# Nanobody variants against Arabidopsis F-actin-capping protein subunit alpha

The target was F-actin-capping protein subunit alpha from *Arabidopsis thaliana*.

Target sequence: MADEEDELLETELSYDQKKEIAKWFFLNAPAGEINYVAKDLKAVLSDEEVYNEAAMEAFPVYNKTHMICLEMPSGAGDVIVSSYSEINENEYLDPRTAQVAIVDHVKQICTKVRPANDEELPSLYIEEYRYALDAEIQRYVSESYPKGMSAVNCVKGKDNEGPGSDFELVVIITAMRLSPQNFCNGSWRSVWNIDFQDESQVLDIKGKLQVGAHYFEEGNVELDAKKDFQDSTIFQSADDCAIAIANIIRHHETEYLASLEVAYSKLPDNTFKDLRRKLPVTRTLFPWQNTLQFSLTREVEKELGLGK

Starting nanobody, numbered sequentially: ELQLVESGGGLVQAGGSLTVSCAASGYTFSTLAMAWSRQAPGKERELVATITSGGDTYYADTVKGRFTISRDNAKNTLYLQMNSLKPEDTAMYYCAASSPLYRMIEMGREYDHWGQGTQVTVSG

Nothing was measured in an assay; all structures and effects on binding were computed predictions.

## Step 1: Pro100→Tyr and Tyr102→Asp

Both edits lay in the nanobody's CDR3, whose original contacts were unknown because the starting design could not be placed reliably. With this pair, predicted binding stayed about where it was, and the start remained the incumbent. Tyr100 lay against target Ala258 and Glu261, and Asp102 formed a salt bridge with target Arg177, without evident benefit.

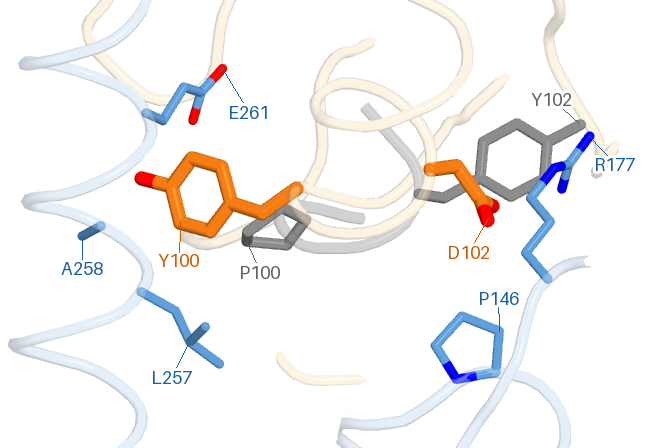
Pro100→Tyr and Tyr102→Asp near target Arg177, Ala258 and Glu261, with old side chains gray, new ones orange and target residues blue. These views use one predicted model apiece and draw its polar contacts as dashes; only those that persist from model to model count as bonds in the text.

## Step 2: Leu101→Met and Glu110→Val

These CDR3 residues likewise had no assignable contacts. The variant was predicted to be about as good a binder as the incumbent and was set aside. Neither a more flexible side chain nor the accompanying loss of charge defined its position on the target.

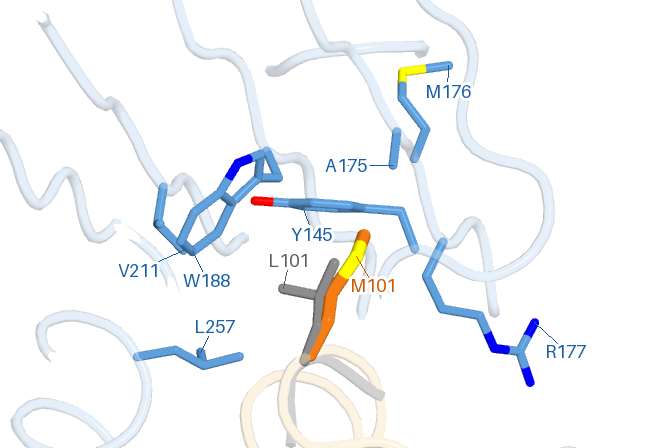
Leu101→Met near target Tyr145, Trp188 and Leu257.

## Step 3: Tyr102→Glu and Glu106→Asn

This pair moved a negative charge between two CDR3 positions with unknown partners. It was classified as affinity-neutral in the prediction and was not kept. The binding geometry remained uncertain.

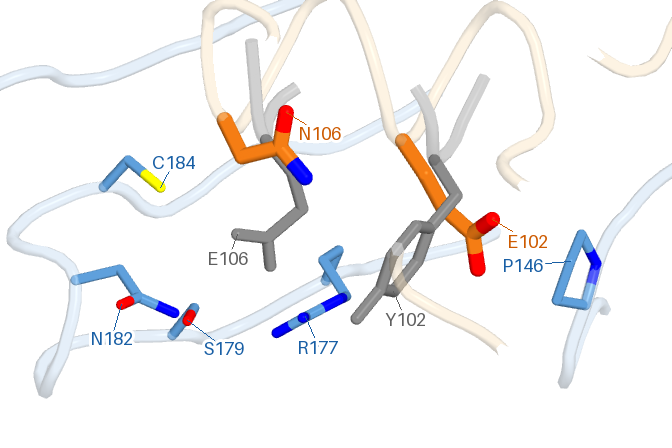
Tyr102→Glu and Glu106→Asn near target Pro146, Arg177 and Ser179.

## Step 4: Tyr102→Trp and His113→Tyr

Two CDR3 rings without established contacts were enlarged. The resulting binder was predicted to outbind the incumbent by a wide margin and replaced it.

In the now defined complex, Trp102 packed against target Pro146 and the strand residues Ala175, Met176, Arg177 and Gly186, while Tyr113 also met Pro146. The broad indole plausibly anchored the loop, although this step did not separate the two edits.

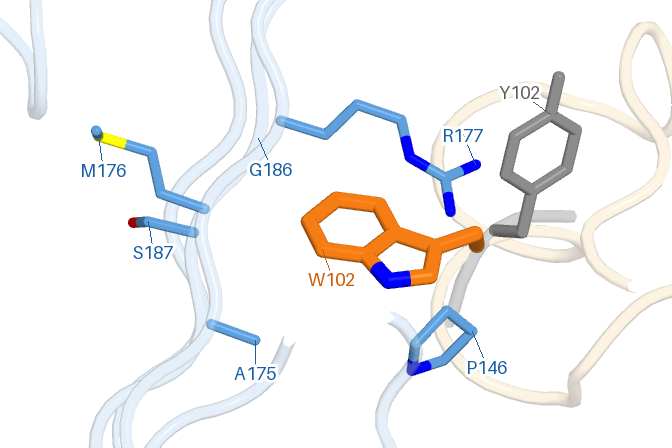
Tyr102→Trp near target Pro146, Ala175, Met176, Arg177 and Gly186.

## Step 5: Arg109→Ser and Asp112→Trp

In CDR3, Arg109 had formed a salt bridge with target Glu217 and a hydrogen bond to the Asn182 backbone. Asp112 had paired with target Arg177 and touched Pro146. With both replaced, modelled binding appeared greatly diminished, and the incumbent stood. The variant had no reliable placement, perhaps because both salt bridges were removed together.

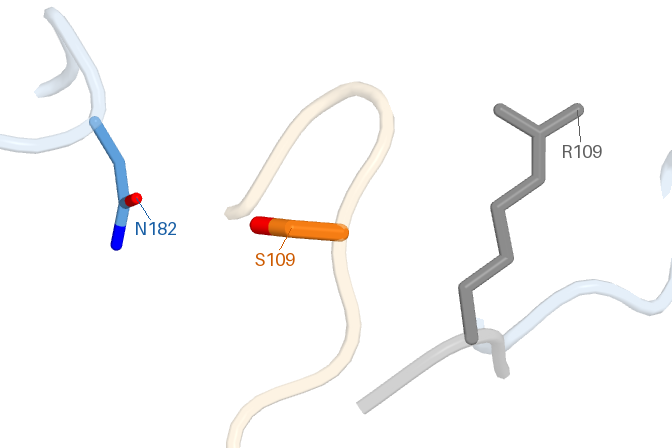
Arg109→Ser near target Asn182, with the old binder superimposed on the new pose.

## Step 6: Leu32→Gly and Ile105→Phe

Leu32 in CDR1 had no consistent partner, whereas Ile105 in CDR3 had touched target Gly186 and made a backbone hydrogen bond to Tyr215. For this pair, predicted binding became much worse, and the edits were discarded. No dependable complex emerged. Phenylalanine may have crowded the target strands, or glycine may have loosened CDR1.

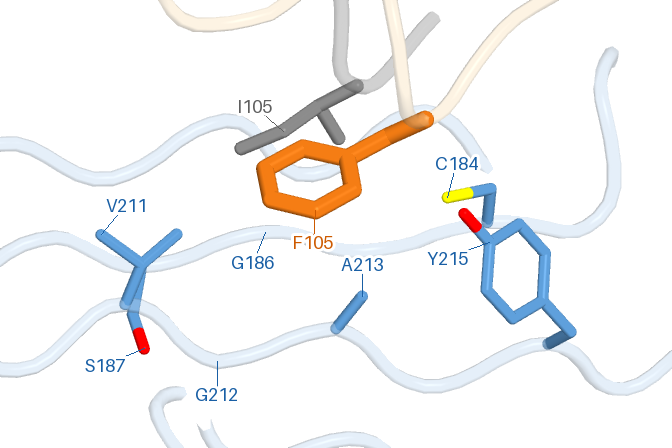
Ile105→Phe near target Gly186, Val211 and Tyr215.

## Step 7: Leu32→Tyr and Met104→Ile

The unengaged Leu32 was changed alongside CDR3 Met104, which had rested on target helix residues Leu260, Glu261 and Tyr264. The variant was a better predicted binder than the incumbent and succeeded it.

Tyr32 hydrogen-bonded to the backbone of target Glu143, and Ile104 added Leu257 to methionine's partners. Binder Tyr27 also gained contacts with target Arg139 and Glu143, as did binder Pro100 with Leu257. The new hydroxyl, a snugger branched side chain, or both could have accounted for the gain.

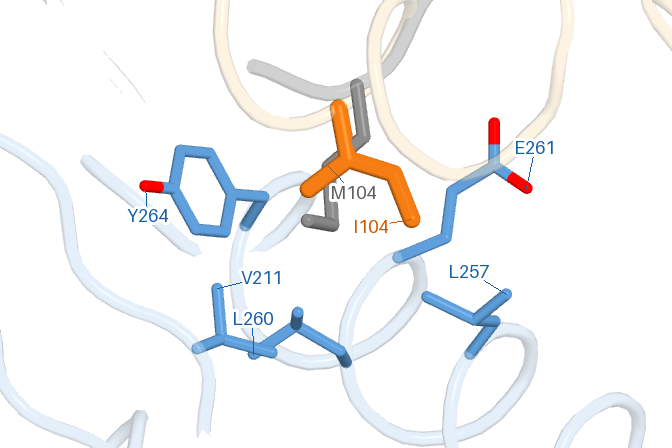
Met104→Ile near target Leu257, Leu260, Glu261 and Tyr264.

## Step 8: Tyr27→Trp

Tyr27 in CDR1 had lain against target Arg139 and Glu143, with a backbone hydrogen bond to the latter. The prediction classed the mutant as roughly affinity-neutral, so tyrosine stayed. Trp27 touched and hydrogen-bonded to Glu143, but the Arg139 contact disappeared and binder Pro100 left target Leu257. Gains and losses may have cancelled.

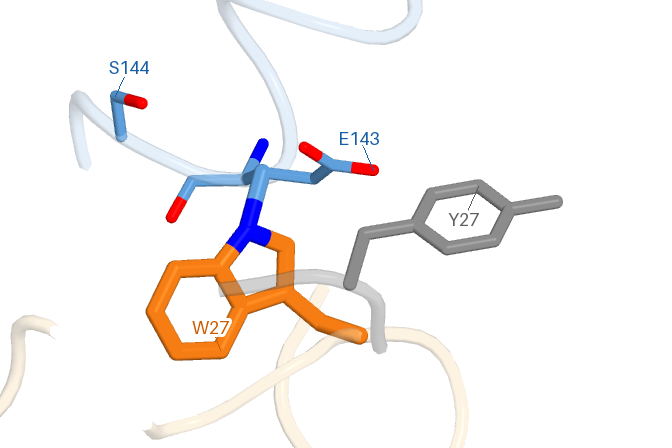
Tyr27→Trp near target Glu143 and Ser144, with the old binder superimposed on the new pose.

## Step 9: Trp102→His

Trp102 had covered target Pro146, Ala175 through Arg177, and Gly186. The histidine variant was predicted to underperform the incumbent severely and was rejected.

His102 only grazed Arg177. Despite some new contacts elsewhere, binder Pro100 and Ile104 both lost target Leu257. The smaller, more polar ring apparently could not span the surface that tryptophan had covered.

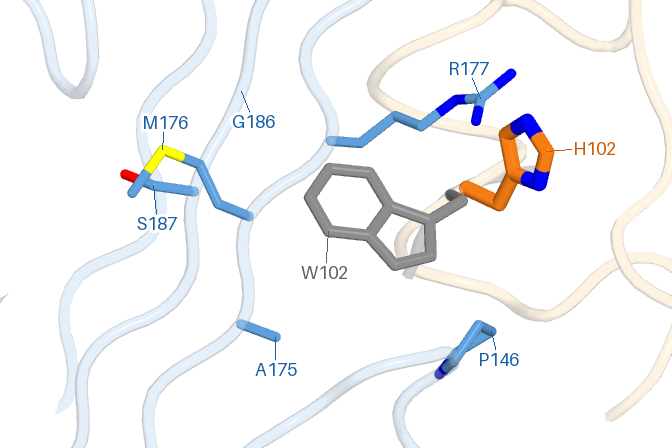
Trp102→His near target Pro146, Arg177 and Gly186.

## Step 10: Ser99→Met

Ser99 in CDR3 had sat against target Pro146. In the presence of methionine, computed binding appeared sharply reduced, and serine was retained.

Met99 reached target Tyr145 and Leu257 instead, while binder Leu101 lost Tyr145 and binder Tyr27 lost its Arg139 contact and Glu143 hydrogen bond. The longer side chain probably displaced its neighbours, at a cost that new contacts from binder Thr28, Thr31 and Thr52 did not repay.

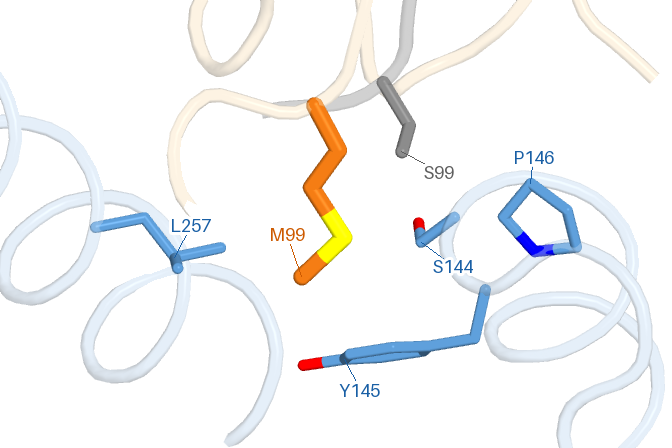
Ser99→Met near target Tyr145, Pro146 and Leu257.

## Step 11: Tyr27→Phe

This edit removed the hydroxyl from Tyr27, the neighbour of target Arg139 and Glu143. Here predicted binding improved, and the variant became the incumbent.

Phe27 kept only the packing against Glu143, while binder Thr28 gained a hydrogen bond to target Arg250. CDR1 may have settled more favorably, although the ring's own contacts did not explain the improvement.

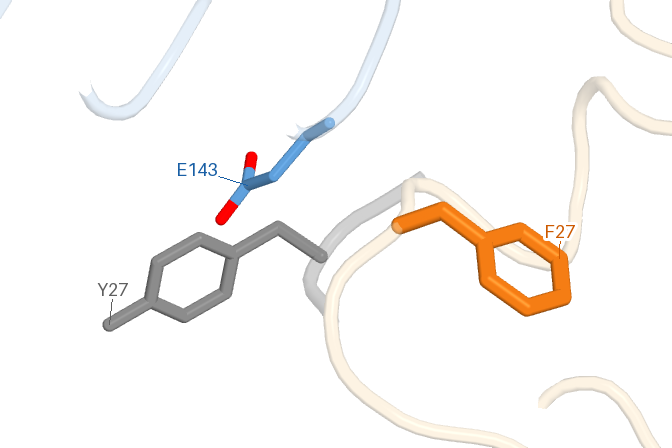
Tyr27→Phe near target Glu143, with the old binder superimposed on the new pose.

## Step 12: Trp102→Gly

Glycine removed the side chain that had spanned target Pro146 and the adjacent strands. The variant was a far worse predicted binder than the incumbent and was dropped.

Gly102 scarcely reached target Arg177. The nanobody shifted, bringing its Leu47 against target Val281 and Thr282 while its Leu101 and Ile104 lost Leu257. As with histidine, this suggested that the indole held the surrounding loop in place.

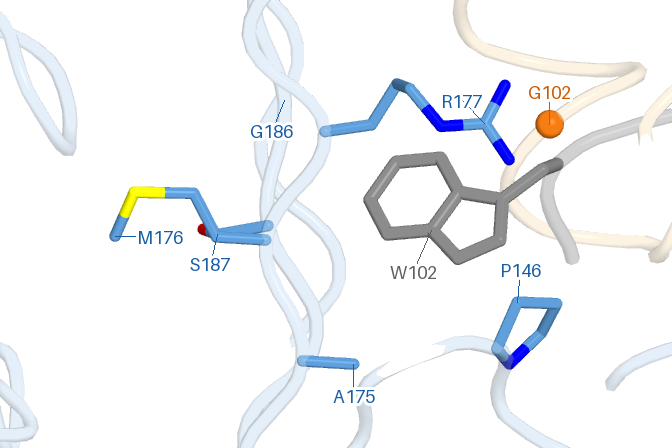
Trp102→Gly near target Pro146, Arg177 and Gly186.

## Step 13: Ile104→Leu and Asp112→Phe

Ile104 had contacted the target helix between Leu257 and Tyr264, and Asp112 had engaged target Pro146 and Arg177. The mutant was classified as strongly affinity-reducing in the prediction and was not adopted.

It could not be positioned with confidence. As in step 5, an aromatic residue had replaced a salt-bridging aspartate, suggesting a shared cause, though altered branching at position 104 may have contributed.

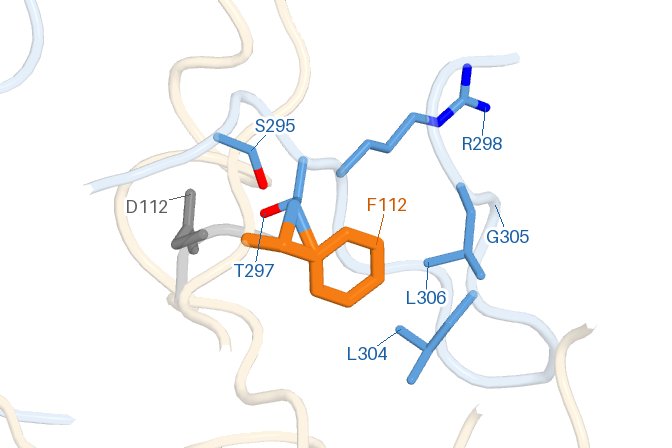
Asp112→Phe near target Ser295, Arg298 and Leu304, with the old binder superimposed on the new pose.

## Step 14: Ile105→Val and Glu110→Leu

Ile105 had packed against target Gly186 and Val211, with a backbone hydrogen bond to Tyr215; Glu110 had hydrogen-bonded to target Asn182. The edited binder was predicted to fall far short of the incumbent, which was retained.

Val105 kept only the backbone bond, and Leu110 touched Asn182 without hydrogen bonding. Despite gains elsewhere, binder Ile104 lost target Leu257 and Tyr264. Either the shorter side chain or the missing polar group could have been responsible.

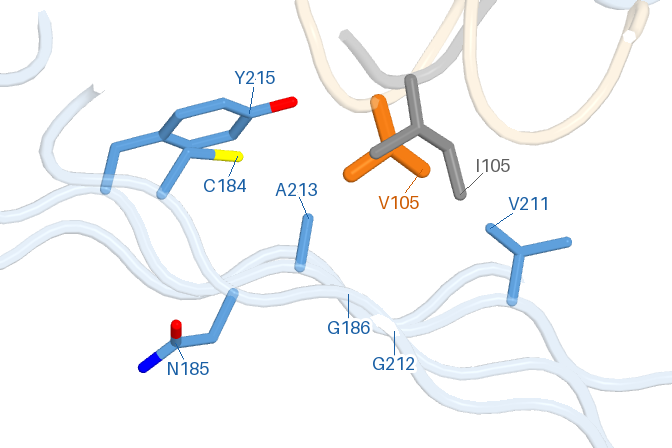
Ile105→Val near target Gly186, Val211 and Tyr215.

## The final design and what the predictions favored

The best design came from step 11 and carried Tyr27→Phe, Leu32→Tyr, Tyr102→Trp, Met104→Ile and His113→Tyr. Its predicted binding far exceeded that of the start, with moderate confidence in the interface.

Final sequence: ELQLVESGGGLVQAGGSLTVSCAASGFTFSTYAMAWSRQAPGKERELVATITSGGDTYYADTVKGRFTISRDNAKNTLYLQMNSLKPEDTAMYYCAASSPLWRIIEMGREYDYWGQGTQVTVSG

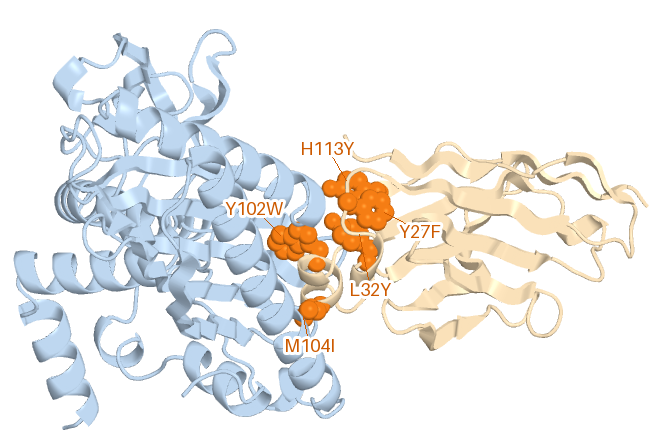
The final complex, with the target pale blue, the binder pale orange and side chains differing from the start as orange spheres.

The predictions favored an interface carried by CDR3. The clearest preferences were tryptophan at 102, covering target Pro146 and the neighbouring strands, and a small residue such as serine at 99. Around them, binder Pro100, Leu101, Ile104, Ile105 and Met107 supplied hydrophobic packing, and Tyr113 adjoined target Pro146.

Charge complementarity accompanied this packing: binder Glu106 and Asp112 paired with target Arg177, binder Arg103 with Glu261, and binder Arg109 with Glu217, while binder Glu110 hydrogen-bonded to Asn182. None of these was tested alone. In CDR1, the favored design placed phenylalanine at 27 and a hydrogen-bonding tyrosine at 32 against target Glu143.

The predictions disfavored shrinking position 102 or enlarging position 99, as well as paired edits that resized Ile105 or removed the charges at 109, 110 or 112.